The target is the MiaB-like tRNA modifying enzyme YliG from Plesiocystis pacifica.

Target sequence: MATYLDVPIQHVDTNVLKKMRRGYTEKVVRDLVERLRKRDAHVWLRTTMLVGHPGEDEAAYQRLYDFIAEGQIDHLGVFPWSKEEGTTSAMHPQRVSPELADERAAAIMELQAGIRARKFAALRGEVMELMVDGVSDESEFLLDARHEGQAPEIDGKVILCDGTADAGAFVQARIMRATEHDLIASMDLDRDPAEFDDD

Starting binder: MTPREEFEMYLSQASMLIDALFGDDDDDDDEETVQQYLNLLKDFRESNIEAFALSEGSQYPEYINKYYDEFIDPLIERRR

Structure prediction before any mutation:
């Protein structure tokens, strides 16, 4: 069974999807997410959104923003569209300035960071099985790990604040603290998360 | 993760996506809706073929195509 699904969508607005030459509509995107959640409420959904494509007016952008705000996507990448990478030399009358595309990408990433932080905070106190990646870049005395909902090297990490284990080992750890991007966990399952409130 | 582990994750994701798009609950979808689901599945397939093709000499693009030819396409055709 997959620990996550990378959903093959890049926008939600029907007009923008058509201009991207995608053969589906907003309704189909929303139906897919609903069907996935109905079958498995706990699967980690990942997608990558492209913002600032020609045709993305304020209403289309707001539809994307509102979709992300619903919290159905667990892992989100956002990129501004660049006409020099994938377009003809012809001018698009509905183009979005690079500055506006960058602003939209940043706003969506900020929205998602808040959603991710709330989802991570809900994990506090949970005992989880983690796979050890190896020694952490944060400190030579700590280990990096990941849980089943994380893709390797993409979706943040769990930092093991104590204990020892070999890379590739699976360990049980209690989530002690969360940020919007990372988790801190202890291999001492009796350790009280409240200890991390004082730092 | 090894290339084999990545391919096995792809197969698991493909199964989940196909079940959501073409599961038993969806027998009354009209032809336009079914075509849009096929377009989504095509995007998923092509994205993964591209990702595996970045590894020079990889066999996995061929395995993805064979998986569709032998298992997915007949299932989809039966539902039309």
């Amino acid at each position: 069974m997959a620990t996550y699904l990378d959903v093959p969508i890049q926008h939600v607005d029907t007009n923008v999807l058509k201009k991207m030459r995608r053969g589906y509509t907003e309704k189909v995107v929303r139906d897919l997410v609903e069907r996935l959640r109905k079958r498995d409420a706990h699967v980690w959904l990942r997608t990558t959104m492209l913002v600032g494509h020609p045709g993305e007016d304020e209403a289309a952008y707001q539809r994307l923003y509102d979709f992300i705000a619903e919290g159905q996507i667990d892992h989100l990448g956002v990129f501004p569209w660049s006409k020099e990478e994938g377009t003809t030399s012809a001018m698009h009358p509905q183009r979005v300035s690079p500055e506006l595309a960058d602003e939209r990408a940043a706003a969506i990433m900020e929205l998602q960071a808040g959603i991710r932080a709330r989802k991570f905070a809900a994990l506090r106190g949970e005992v989880m099985e983690l796979m050890v990646d190896g020694v952490s870049d944060e400190s030579e005395f700590l280990l990096d790990a990941r849980h089943e909902g994380q893709a390797p090297e993409i979706d943040g990490k769990v930092i093991l604040c104590d204990g020892t284990a070999d890379a590739g080992a699976f360990v049980q750890a209690r989530i002690m603290r969360a940020t919007e991007h990372d988790l801190i966990a202890s291999m001492d399952l009796d350790r009280d998360p409240a200890e991390f409130d004082d730092d | 993760m090894t290339p084999r582990e990545e391919f096995e994750m792809y197969l698991s994701q493909a199964s989940m996506l196909i079940d959501a798009l073409f599961g038993d609950d969806d027998d009354d979808d009209d032809e336009e809706t079914v075509q849009q689901y096929l377009n989504l599945l095509k995007d998923f397939r092509e994205s993964n073929i591209e990702a595996f093709a970045l590894s020079e000499g990889s066999q996995y693009p061929e395995y993805i195509n064979k998986y569709y030819d032998e298992f997915i396409d007949p299932l989809i055709e039966r539902r039309r």

All structures and outcomes here come from computational prediction, not from an assay.

The first round alters binder D19 and L21, whose backbones hydrogen-bond to target R39 and R35, and binder L40 and F44, which share target P8. Consider D19->N + L21->M + L40->K + F44->H, which is predicted to worsen binding greatly. No reliable pose emerges. Charge at the hydrophobic position 40 is one possible cause among four changes.

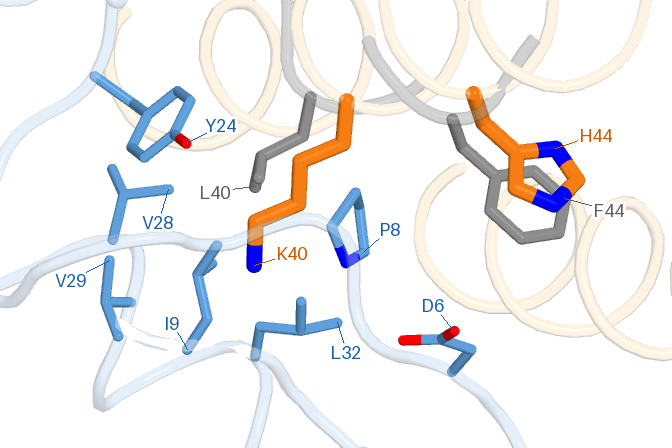
L40->K and F44->H, superimposed on the earlier pose near target P8, Y24 and L32, with old side chains gray, new ones orange and target residues blue. Each close-up shows one of several predicted models, with close polar atoms joined by dashes; the text goes by what most predictions agree on, which may be fewer bonds.

The starting design remains the current lead. Its D19 and, faintly, D24 meet target R39, while D43 pairs with target R22 and F44 covers target P8. The predicted effect of D19->E + D24->W + D43->M + F44->G is that binding gets much weaker. The complex cannot be placed confidently, and no single replacement can be blamed.

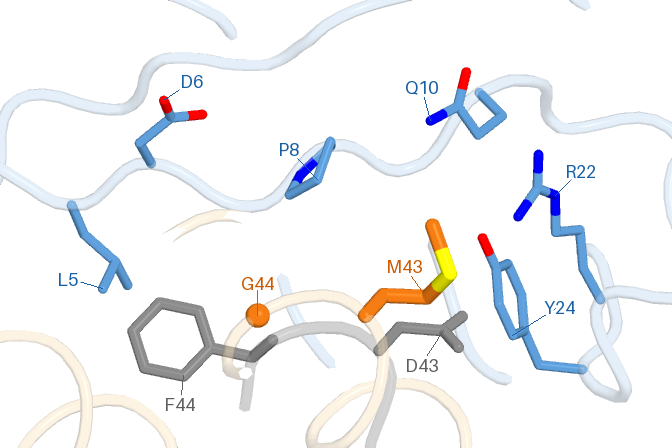
D43->M and F44->G near target P8, R22 and Y24.

Next comes L21->E + Q36->A + Y37->F + D43->K. The original binder residues contact target L32, T25, R35 and R22, respectively. This variant's predicted binding is far weaker than the current lead's. Its pose is uncertain, perhaps because it removes hydrogen-bonding groups and puts lysine opposite arginine.

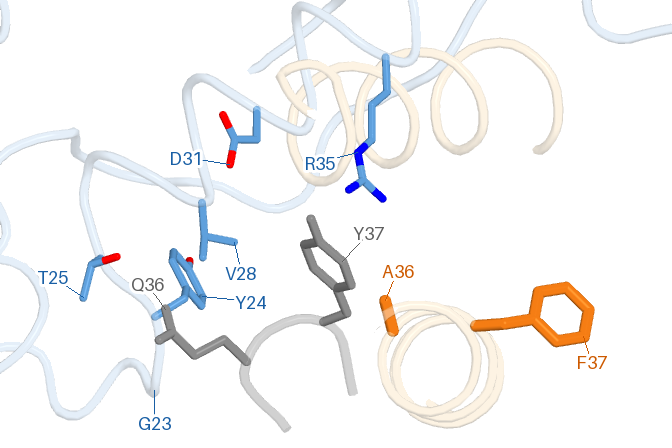
Y37->F and Q36->A, superimposed on the earlier pose near target T25, V28 and R35.

Binder A20, D29 and, marginally, D26 meet target R35, while binder N39 hydrogen-bonds to the backbone of target G23. The computed outcome of A20->K + D26->R + D29->A + N39->S is a strongly destabilized complex. No dependable pose results; added positive charge near the target's arginines may contribute.

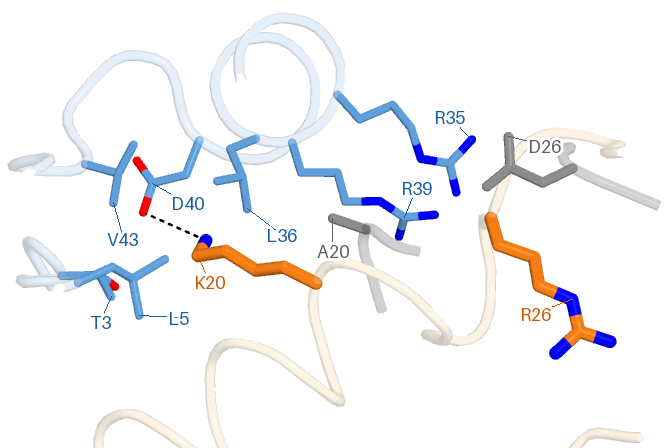
A20->K and D26->R near target R35, L36 and R39.

Binder L40, in helix 2, rests against target P8, Y24 and L32. Given L40->Q alone, the model expects sharply diminished binding. The pose is again unresolved. Glutamine is close to leucine in size, so its polarity is the probable problem on this hydrophobic patch.

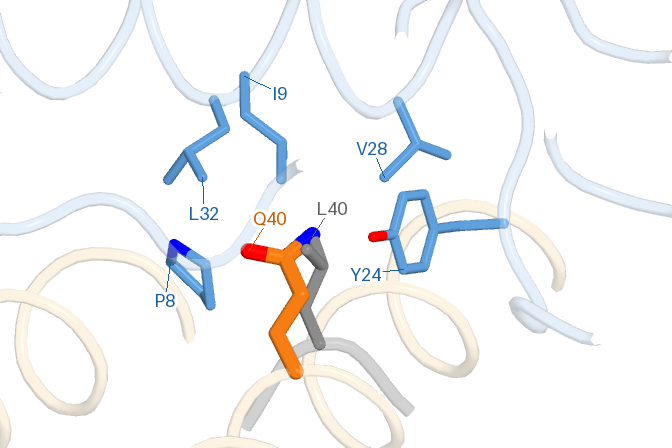
L40->Q, superimposed on the earlier pose near target P8, Y24 and L32.

One helical turn along, binder F44 lies on target P8. Consider F44->V, which is predicted to improve binding and becomes the current lead. Valine only grazes target V7 and P8, but binder L17 gains target L5, and binder D19 forms a salt bridge with target R39. Binder M9 leaves target Y4, and two hydrogen bonds disappear. The smaller side chain may let the helices settle differently.

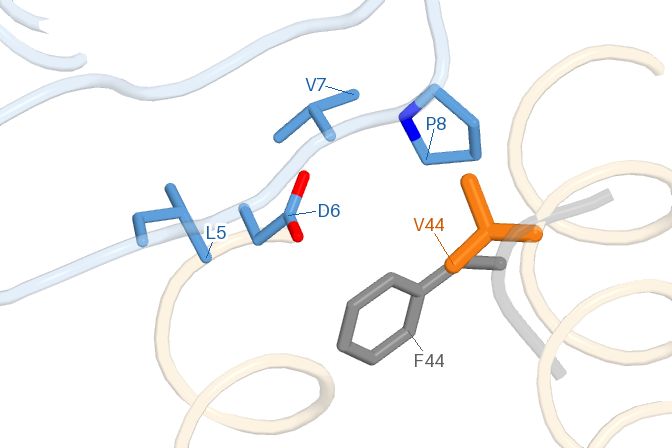
F44->V beside target V7 and P8.

Binder D27, in a loop, has no lasting target contact. The expected effect of D27->Y is that binding gets neither stronger nor weaker, and the current lead stays. Tyrosine leans on target R35 and binder D24 pairs with target K38, but these possibly exposed contacts seem to add little.

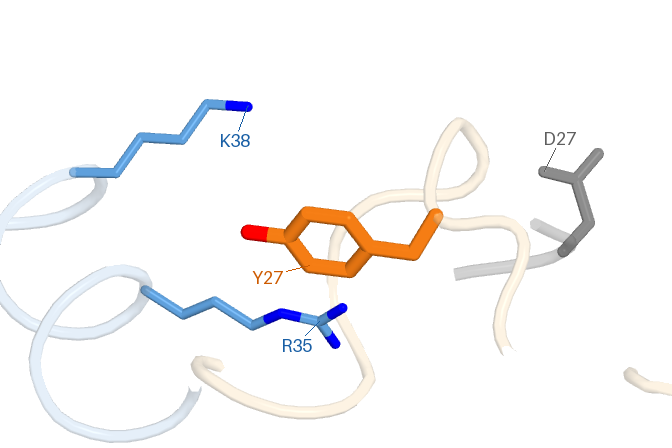
D27->Y near target R35 and K38, with the old binder superimposed on the new pose.

Binder M9, in helix 1, no longer touches the target steadily. For the M9->R variant, predicted binding is weaker than the current lead's. Arginine brushes target Y4 and binder M16 gains packing on target L36, which leaves the decline unexplained.

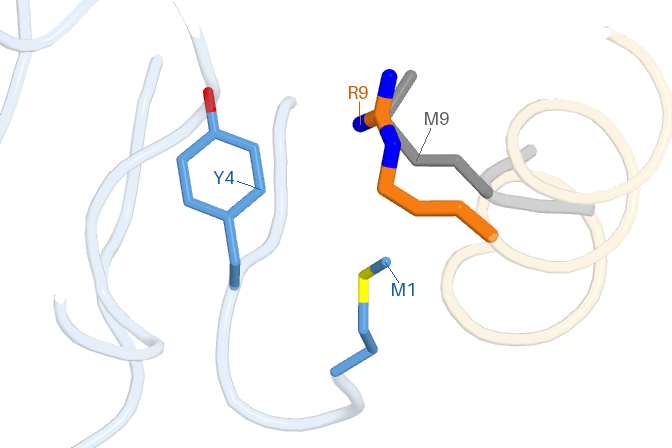
M9->R near target M1 and Y4.

Binder A20 sits against target R35 and L36, D24 skims target R39, D29 pairs with target R35, and L40 contacts target Y24 and L32. The computed outcome of A20->Y + D24->W + D29->Q + L40->Y is severe destabilization. All three new rings find packing, and binder Y40 hydrogen-bonds to the backbone of target P8. However, salt bridges to target R35 and R22 vanish, a loss the added bulk may not repay.

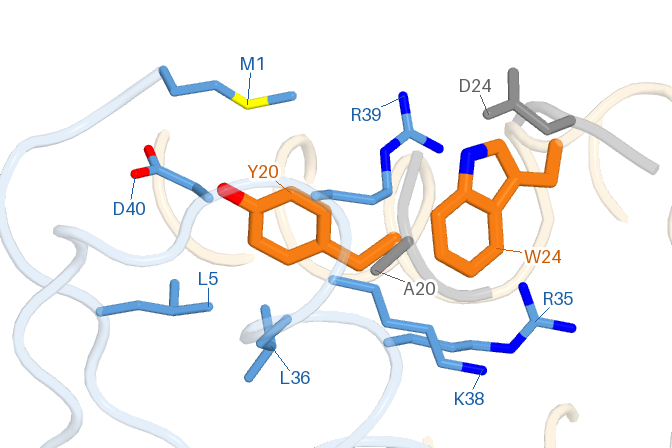
A20->Y and D24->W near target L5, L36 and R39.

Binder M1 has no steady partner, M16 just reaches target L36 and V43, L40 meets target Y24 and L32, and D43 pairs with target R22. Given M1->P + M16->F + L40->I + D43->I, the model expects improved binding, and all four enter the current lead. Binder F16 spreads across target L5, L36, R39, D40 and V43. Binder I40 keeps leucine's partners, I43 trades the salt bridge for packing on target P8, R22 and Y24, and P1 stays free. Broader hydrophobic coverage plausibly explains the gain, though no replacement is isolated.

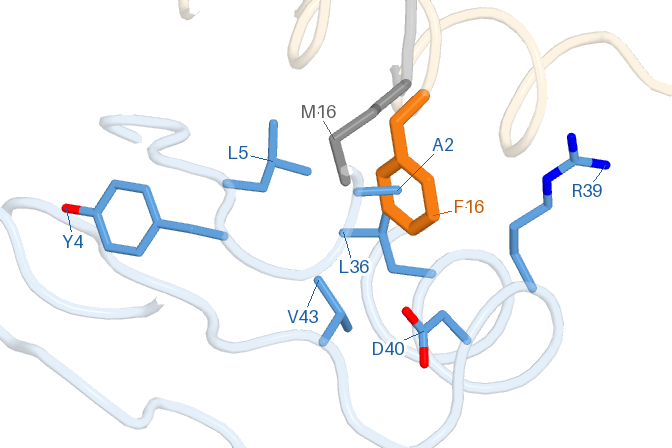
M16->F among target L5, L36, R39, D40 and V43.

Binder L17 now packs against target L5. Consider L17->I, which is predicted to worsen binding and is dropped. The contact persists and so offers no explanation, although isoleucine's branch near the backbone may suit helix 1 less well.

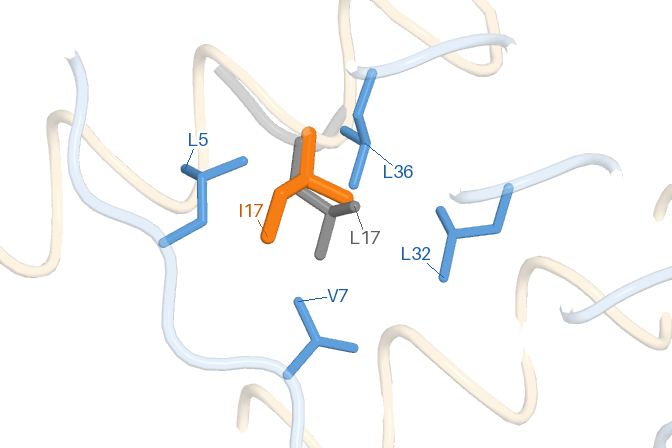
L17->I near target L5, V7 and L32.

Binder S47, in helix 2, makes only glancing contact with target P8. The predicted effect of S47->H is that binding gets weaker. Histidine packs against that proline and hydrogen-bonds to target D6, so the contacts do not account for the loss.

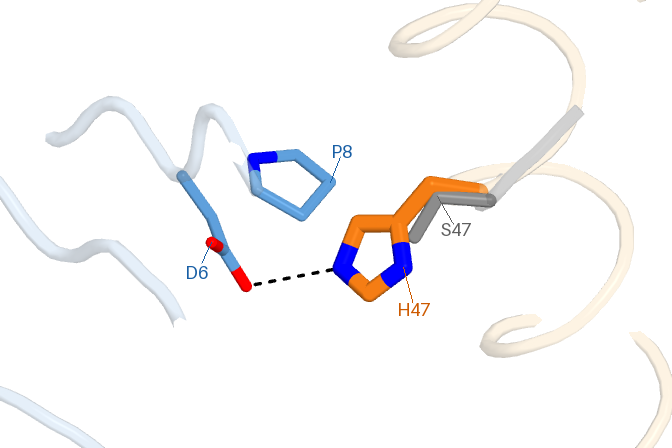
S47->H beside target D6 and P8.

The next round returns to binder L17 and its contact with target L5. The L17->F variant is predicted to bind much more weakly than the current lead. The ring reaches target L5, V7 and L32, and binder Y37 also gains target L32. Together with the isoleucine result, this suggests that leucine's shape matters more than hydrophobicity alone.

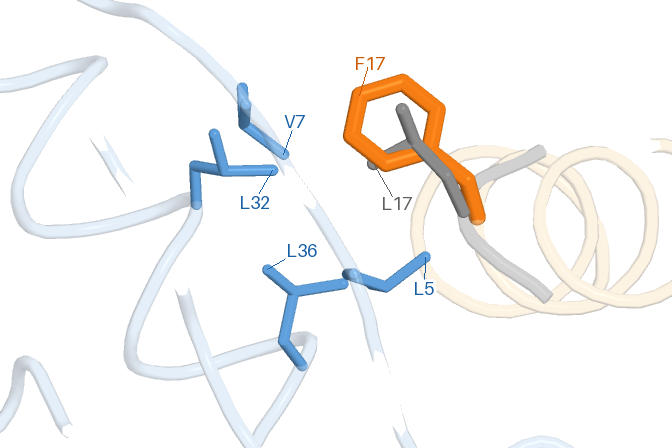
L17->F among target L5, V7, L32 and L36.

Binder N65, in helix 3, makes no steady target contact. The computed outcome of N65->S is a less stable complex. Serine makes none either, so the interface supplies no reason.

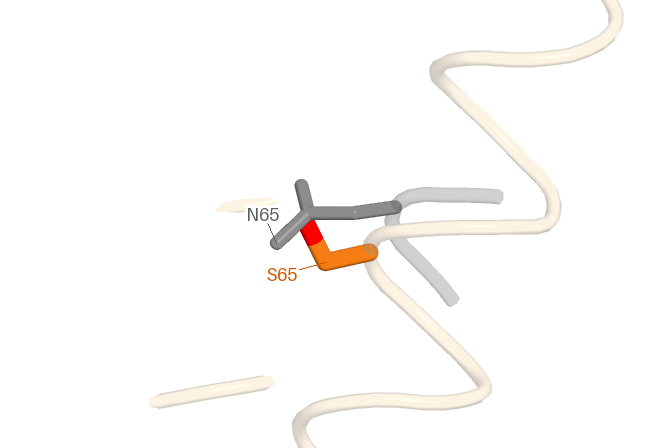
N65->S, with no target residue close enough to draw.

Binder A20 contacts target L36 and R39, Q36 and Y37 hydrogen-bond to target T25 and R35, and I40 meets target Y24 and L32. Given A20->N + Q36->H + Y37->V + I40->V, the model expects greatly diminished binding. No trustworthy pose remains. Shrinking two helix 2 side chains could leave gaps, but the four effects cannot be separated.

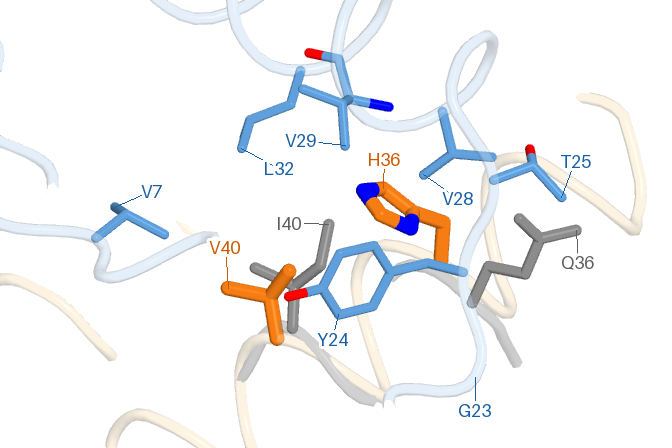
Q36->H and I40->V, superimposed on the earlier pose near target Y24, T25 and L32.

Binder Q36 packs against target Y24 and V28 and hydrogen-bonds to both the backbone and side chain of target T25. Consider Q36->F, which is predicted to worsen binding substantially. The ring adds target L32 but cannot make those hydrogen bonds, and binder N39 loses its hold on target G23. Glutamine's amide probably anchors helix 2 to this target loop.

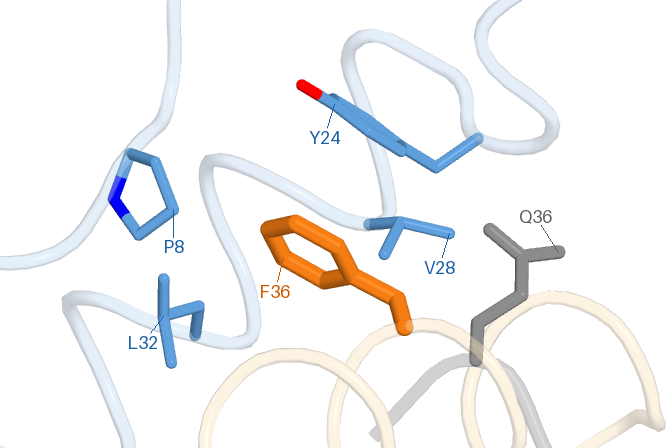
Q36->F near target Y24, V28 and L32, with the old binder superimposed on the new pose.

Binder P1 has no stable target partner. The expected effect of P1->Q is essentially unchanged binding, and the current lead keeps proline. Glutamine finds no partner either, consistent with a tolerant chain end.

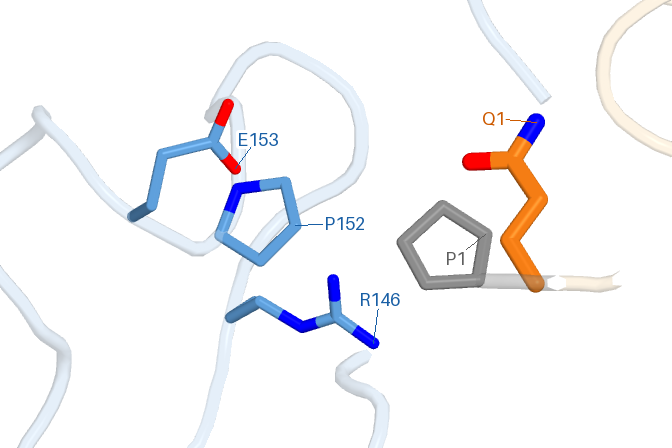
P1->Q with target R146, P152 and E153.

Binder F16 covers the patch around target L36, while L17, Q36 and V44 contact target L5, T25 and V7, respectively. For F16->Y + L17->F + Q36->R + V44->F, predicted binding is far weaker than the current lead's. No pose is convincing. L17->F, already costly alone, probably contributes.

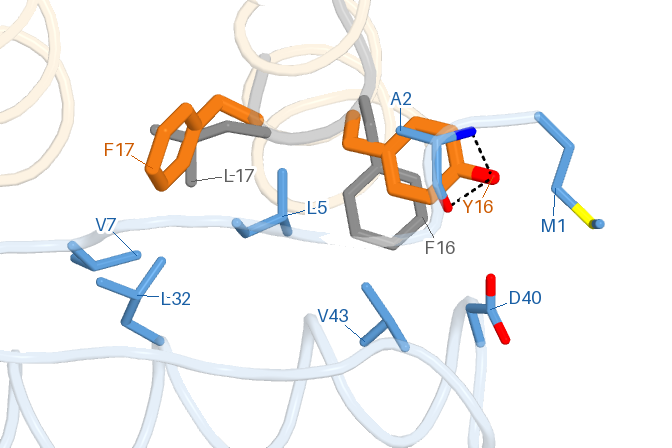
F16->Y and L17->F near target L5, V7, L32 and V43.

The best design overall carries M1->P + M16->F + L40->I + D43->I + F44->V. It is predicted to bind better than the start, with a confidently modelled interface.

Final binder: PTPREEFEMYLSQASFLIDALFGDDDDDDDEETVQQYLNILKIVRESNIEAFALSEGSQYPEYINKYYDEFIDPLIERRR

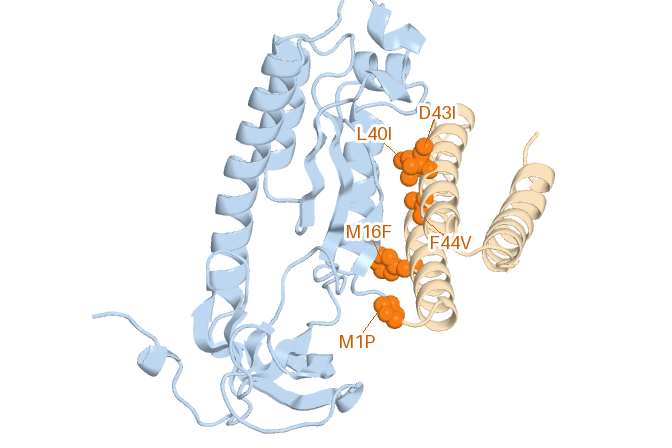
The final complex, with the target pale blue, the binder pale orange and side chains that differ from the start as orange spheres.

For this target, the predictions favor a fitted hydrophobic center with polar anchors around it. On binder helix 1, that means phenylalanine at 16 against target L5, L36 and V43, and leucine at 17. On helix 2, it means leucine or isoleucine at 40 against target Y24 and L32, isoleucine at 43, and a compact valine at 44. Support for F16, I40 and I43 comes only from their joint introduction.

Among the binder's polar anchors, Q36 at target T25 has the most direct support. The favored design also keeps binder N39 at target G23, Y37 and D29 at target R35, and D19 at target R39, with A20 and L21 packing nearby, though these were varied only in groups.

The predictions disfavor glutamine at binder position 40, phenylalanine at 17 or 36, and, less severely, I17, R9, H47 and S65. Positions 1 and 27 tolerate the replacements tried. Extra contacts alone are no guide to stronger predicted binding, particularly when they cost hydrogen bonds or salt bridges.